# A helical minibinder on pyridoxine/pyridoxamine 5'-phosphate oxidase

The starting design was a 67-residue minibinder that laid two helices against pyridoxine/pyridoxamine 5'-phosphate oxidase from Flavobacteriaceae. Nothing here was measured: every structure and every effect is a computed prediction.

Target sequence: MTRQMLTNLFSELSSAVKKKDHPYRYFTMASCGFNGHIRQRTMVLRDVIDANFLVAYTDKRSKKMRHIKEHNEVSLLFFNPETLTQINMIAYVEIERDKDALKKKWDKIPDYSKIDYITSDGPGTIIDHPDDIEYNDHGGNFAMLYFVPEKIEILQIKRPNHVRASFEKTNFGWEGVFITP

Starting binder sequence: GIEGFSEEEQKFIKKMLKLMQEDIEDYKGSENYKKQIRSAKRLILYKAKQKSSKVYNFFKKVLAKIN

Co-folded model of the target and the binder:
Amino acid sequence: MTRQMLTNLFSELSSAVKKKDHPYRYFTMASCGFNGHIRQRTMVLRDVIDANFLVAYTDKRSKKMRHIKEHNEVSLLFFNPETLTQINMIAYVEIERDKDALKKKWDKIPDYSKIDYITSDGPGTIIDHPDDIEYNDHGGNFAMLYFVPEKIEILQIKRPNHVRASFEKTNFGWEGVFITP
Amino acid sequence: GIEGFSEEEQKFIKKMLKLMQEDIEDYKGSENYKKQIRSAKRLILYKAKQKSSKVYNFFKKVLAKIN
Repeated sequence: MTRQMLTNLFSELSSAVKKKDHPYRYFTMASCGFNGHIRQRTMVLRDVIDANFLVAYTDKRSKKMRHIKEHNEVSLLFFNPETLTQINMIAYVEIERDKDALKKKWDKIPDYSKIDYITSDGPGTIIDHPDDIEYNDHGGNFAMLYFVPEKIEILQIKRPNHVRASFEKTNFGWEGVFITP
Repeated sequence: GIEGFSEEEQKFIKKMLKLMQEDIEDYKGSENYKKQIRSAKRLILYKAKQKSSKVYNFFKKVLAKIN
């Protein structure tokens, strides 16, 4: 049954939130940029909610925020080189717009992690040297993203046969099938 | 009516209804509208469940009317 594969995946993703060396801690998010141009960047997995939603943090001023607001369908890619497992997700991104929820999360983030969100200039600002980066101590640029998966594909490279499974979200839950690799 | 909910719950309900309306406007005309709205509903239902069973049941009824 493919259902156990999906259950195991979300259990492993939840574990990766807590284990900084886990290969699923970092993932690639591909988004549709302006005029259909595709952009990608590495994201950090910050939470897995109810074996259903993934959470990441970002800066409100980043280009990806504008892209998501215009087209919120994204592709997520995870890879574990130890098990040769690839996970692809098609998800819709929701931006956290509740200022009270953002403040509550921001207050709980360790100070050493906050530095990524308190630069005086937004991401992508031209500077002469990396040492010229200036900081303020404001949490107003912090943003949270929820990834709501609608389709998941799992590919595990192994012998004698690779395993590939496709899962789609329906009104009745996840429905999974094996497909050719 | 939401008068049967606590003041904190009423504030939460109003906030979530506003967010849902914003999503409807943002996704209007999109080729993927039905999937985008379904995803937005899933997130709102999750947040409502964290608030209370009463708020969750309220949103189950309200969101079912949105296509």

The binder's first helix ran beside a charged target loop, with Lys15 pairing with the target's Asp98 and Asp100, and Leu19, Glu22 and Asp23 gathered around its Arg97. The second helix lay across the target's strands. There, binder Ser39, Leu43 and Tyr46 covered a surface formed by Tyr92, Glu94, Tyr146, Val148, Ile49 and Phe53. On the flanks, binder Arg38 and Arg42 formed salt bridges with target Glu150, and binder Lys47 with target Glu96.

Each candidate carried one mutation and was compared with the current lead, initially the starting design.

## The rim near Asp50 and the Arg97 loop

Q50H, in the second helix, was predicted to be neutral. Binder Gln50 had only grazed the target's Asp50, and histidine made no lasting contact at all. With little to lose or gain at this peripheral position, the starting design remained the current lead.

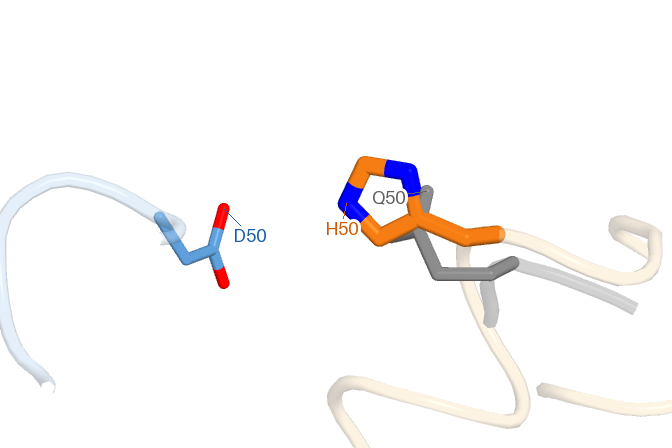
Q50H beside target Asp50, with the old side chain in gray, the new one in orange and target residues in blue. Only one of the repeated predictions is pictured each time, with dashes for its possible hydrogen bonds; the text goes by what most predictions agree on, which may be fewer bonds.

With L19I, in the first helix, predicted affinity rose. Leucine had rested against target Arg97 and made a backbone hydrogen bond to it. Isoleucine gave up that bond but packed against both Arg97 and Asp98, while binder Glu22 also settled against Arg97. Charged residues have nonpolar carbons in their side chains, and isoleucine's branched shape probably covered these better. This candidate became the current lead.

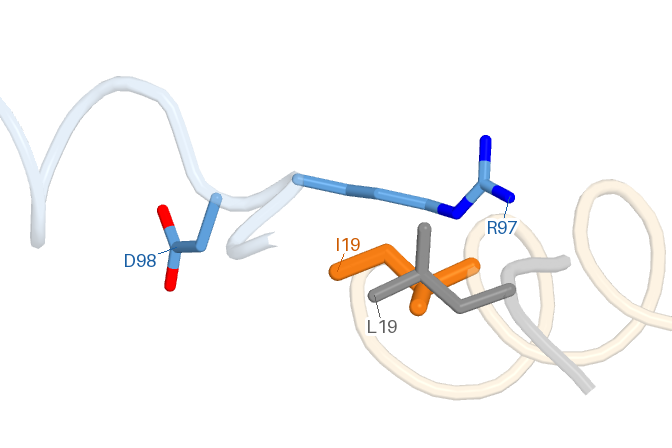
L19I with target Arg97 and Asp98.

## Along the strands and back to the loop

K47L was predicted to be harmful and was dropped. Binder Lys47 had reached from the second helix to form a salt bridge with target Glu96, whereas leucine merely brushed Tyr146. Several first-helix contacts with the Arg97 loop also disappeared. The simplest inference is that a useful charge pair had been exchanged for a nonpolar side chain with little to rest on.

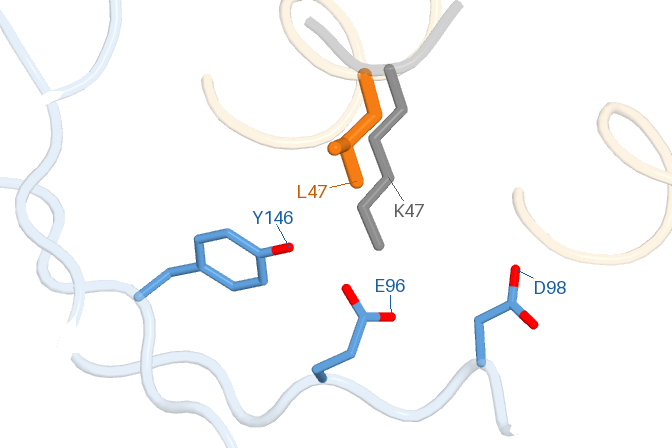
K47L with target Glu96, Asp98 and Tyr146.

R42W left predicted affinity about where it was. Binder Arg42 had paired with target Glu150 and lain against Phe53 and Lys169. Tryptophan lost the salt bridge but spread its ring over Asn52 and Val148 as well as Phe53 and Lys169. Broader packing may have offset the lost charge, and the current lead kept its arginine.

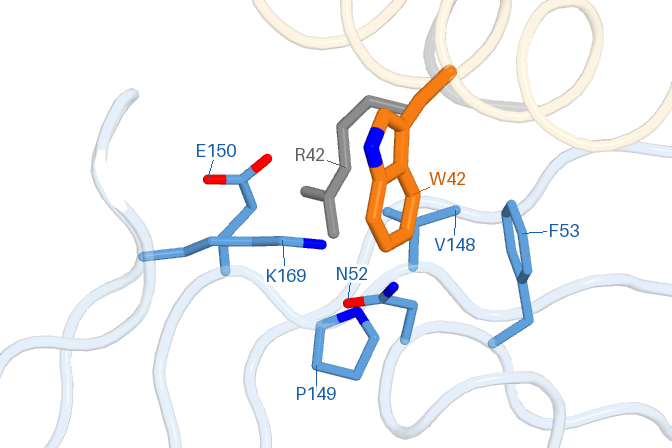
R42W among target Asn52, Phe53, Val148, Pro149, Glu150 and Lys169.

The I19S candidate underperformed in silico and was set aside. Serine made a backbone hydrogen bond to target Arg97, as the original leucine had, but lost isoleucine's packing on Arg97 and Asp98. Binder Ser39 and Ala40 also lost their hydrogen bonds to target Glu94. New polar contacts elsewhere did not compensate, suggesting that position 19 needed nonpolar bulk against the loop.

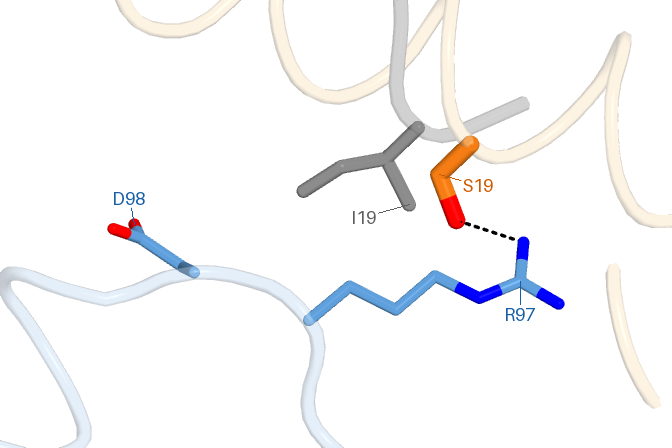
I19S with target Arg97 and Asp98.

S39K was predicted to be severely deleterious. Binder Ser39 sat in the middle of the second helix's footprint, hydrogen bonding to target Glu94 and fitting against Glu94 and Val148. With lysine, the binder could not be placed reliably on the target, so there were no new contacts to interpret. Nearby acidic residues might seem to invite a positive charge, but a long side chain probably had no room where the helix lay so close. Serine stayed.

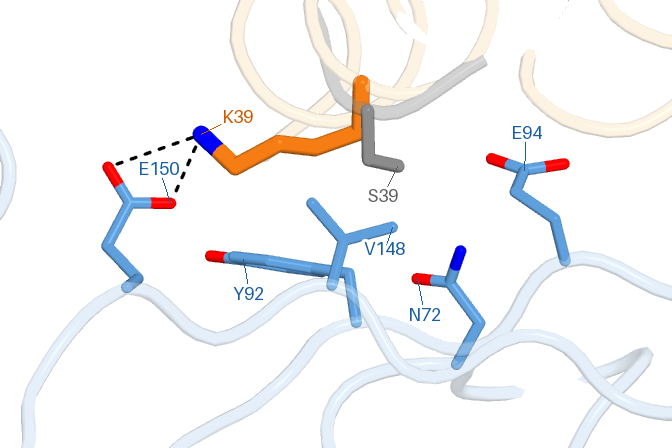
S39K in the region of target Asn72, Tyr92, Glu94, Val148 and Glu150.

Predictions showed K15H to be harmless, though not helpful enough to adopt. In the first helix, Lys15 had formed salt bridges with target Asp98 and Asp100, and histidine retained only the packing on Asp98. Those charge pairs may have contributed little, or new hydrogen bonds from binder Arg38 and Ser39 may have made up for them. The same first-helix contacts that vanished with K47L vanished here too, so their loss alone was unlikely to explain that earlier result.

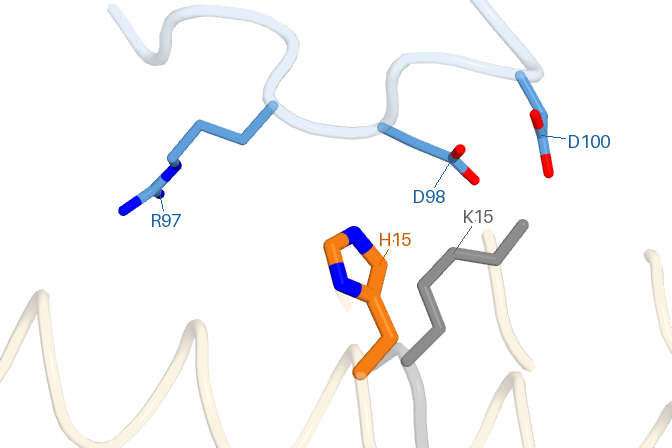
K15H with target Arg97, Asp98 and Asp100.

## The second helix over Phe53 and Glu150

Predicted affinity fell with L43M, and the mutation was discarded. Binder Leu43 had nestled against target Phe53, Glu94 and Tyr146. Methionine still met the aromatic residues but no longer touched Glu94. Both side chains are hydrophobic, so the difference probably lay in shape, with branched leucine filling this spot better than the slimmer, more flexible methionine.

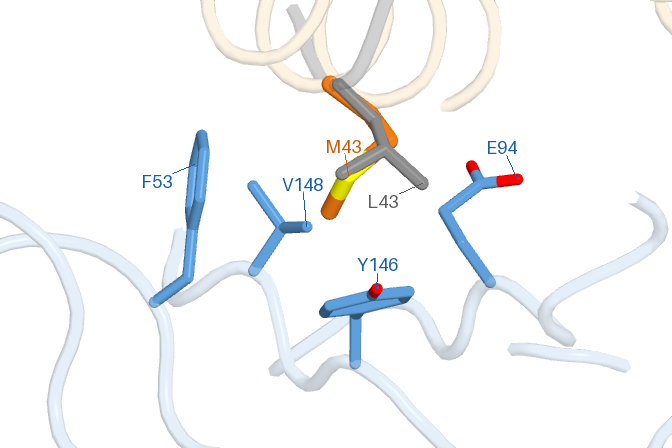
L43M with target Phe53, Glu94, Tyr146 and Val148.

R38Y performed much like the current lead in silico and was not carried forward. Binder Arg38 had formed a salt bridge with target Glu150, which tyrosine hardly reached. Binder Tyr27 also lost contact with target Asn72. The tolerance may reflect the fact that binder Arg42 offered Glu150 another partner, although the two arginines were never removed together.

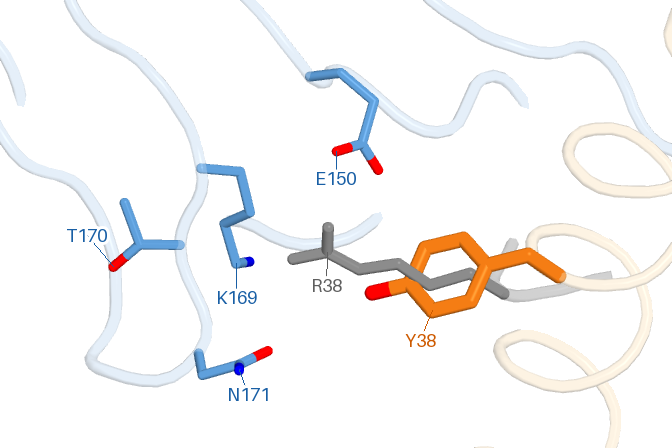
R38Y near target Glu150, Lys169, Thr170 and Asn171.

For Y46N, the predicted effect was neutral, so tyrosine was retained. The ring of binder Tyr46 had lain on target Ile49 and Phe53. Asparagine kept contact with Phe53, let go of Ile49 and formed a hydrogen bond to target Asp50. At this end of the helix, a polar contact could apparently stand in for some hydrophobic packing.

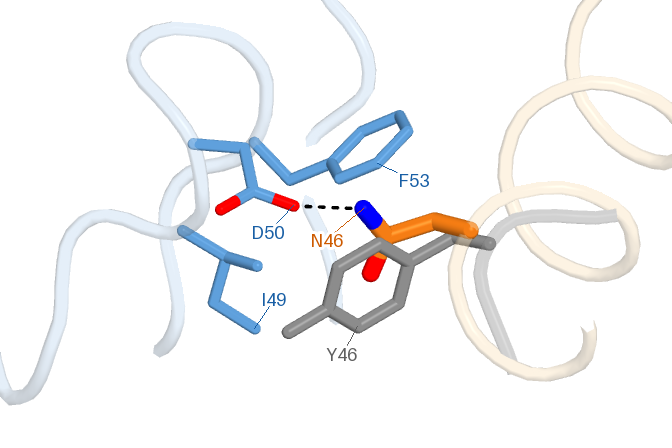
Y46N with target Ile49, Asp50 and Phe53.

## The first helix between Glu94 and Arg97

D23V outperformed the current lead in silico and took its place. Binder Asp23 had made a salt bridge with target Arg97, but it also held a negative charge close to target Glu94. Valine removed both interactions and packed against Arg97, while binder Glu22 stopped packing there. Relief of the repulsion, together with nonpolar contact along the arginine, probably outweighed the lost bridge. A salt bridge has to be judged along with the other charges around it.

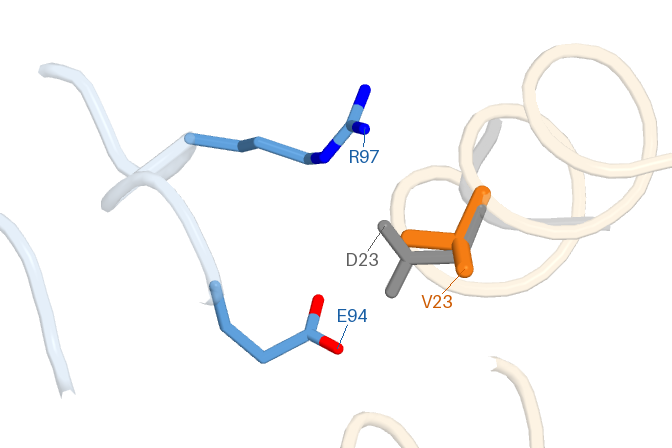
D23V with target Glu94 and Arg97.

I19Q, made on the design now carrying L19I+D23V, was predicted to be deleterious and was not kept. Glutamine still lay against target Arg97 but lacked isoleucine's contact with Asp98. Leucine, serine and glutamine had all missed that packing, which suggests that isoleucine's particular shape mattered in addition to its hydrophobicity.

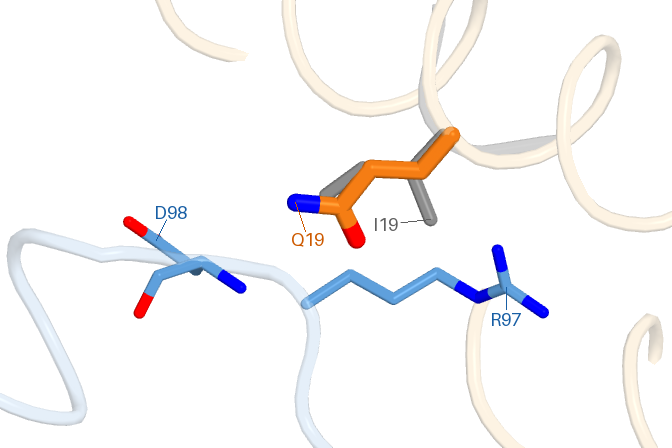
I19Q with target Arg97 and Asp98.

## The central strands and their edges

S39T was predicted to be beneficial, and this candidate became the current lead. Binder Ser39 had contacted target Tyr92, Glu94 and Val148, with a hydrogen bond to Glu94. Threonine kept that packing, extended it to Val93 and hydrogen bonded to Asn72 instead. Nearby, binder Tyr27, Ser30 and Asn32 gained contacts with target Arg97, Glu70 and His71, respectively. Taken with the lysine result, this suggested a tight space that could use an extra methyl group but could not accept a long, charged chain.

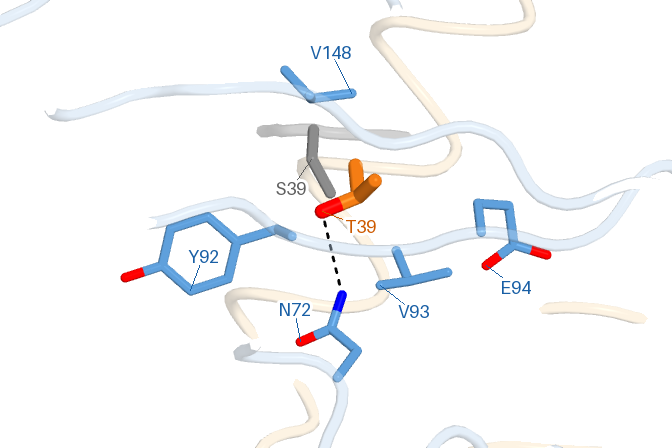
S39T with target Asn72, Tyr92, Val93, Glu94 and Val148.

Y46W made no appreciable difference to predicted affinity. Tryptophan covered target Ile49 and Phe53 just as binder Tyr46 had, and its larger ring found no new partner. As with asparagine, the position appeared permissive, and tyrosine stayed.

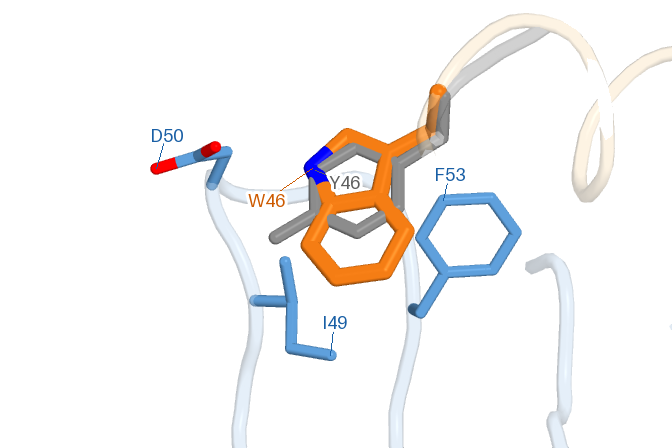
Y46W with target Ile49, Asp50 and Phe53.

Y27R, at the end of the first helix, lowered predicted affinity and was not adopted. Binder Tyr27 had packed on target Lys69 and Glu94 and hydrogen bonded to Glu94 and Arg97. Arginine gained a salt bridge with Glu94 and hydrogen bonds to the backbone of Ile68 and Lys69, but brought its positive charge close to Arg97. Binder Ser30 and Asn32 also lost their contacts with the target's Glu70 to Asn72 stretch. This seemed to mirror Asp23: between Glu94 and Arg97, either charge attracted one neighbor and repelled the other.

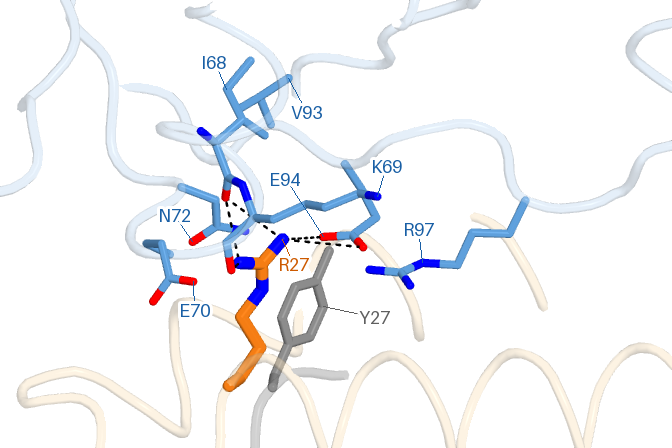
Y27R among target Ile68, Lys69, Glu70, Asn72, Val93, Glu94 and Arg97.

## The complete interface

The best design carried L19I+D23V+S39T. It far outperformed the starting design in silico, and its interface was predicted with confidence.

Final binder sequence: GIEGFSEEEQKFIKKMLKIMQEVIEDYKGSENYKKQIRTAKRLILYKAKQKSSKVYNFFKKVLAKIN

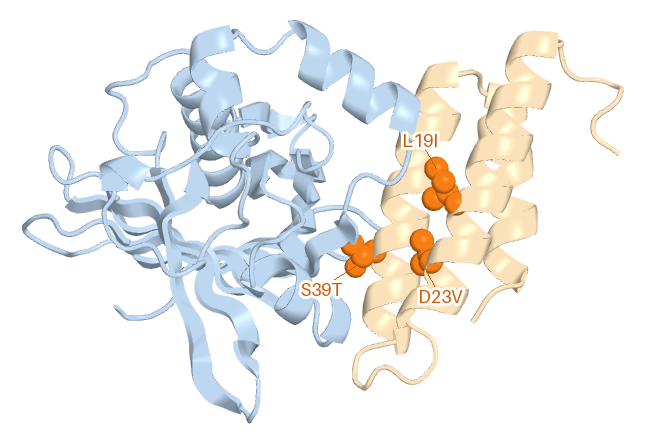
The whole final complex, with the target in pale blue, the binder in pale orange and the side chains that differ from the start as orange spheres.

On the first helix, the predictions favor branched, nonpolar side chains against the target's Arg97 loop, namely isoleucine at binder position 19 and valine at 23. They also favor an uncharged tyrosine at 27, able to hydrogen bond to both Glu94 and Arg97. On the second helix, they favor a compact threonine at 39 against the central strands, leucine at 43 against Phe53, Glu94 and Tyr146, and lysine at 47 to pair with Glu96. Binder positions 15, 38, 42, 46 and 50 tolerated the replacements tried, one at a time.

The predictions argue against polar side chains at 19, methionine at 43, giving up the charge pair at 47, and charges at 23 or 27 that sit near a like charge on the target. Above all, they argue against a long, charged side chain at 39.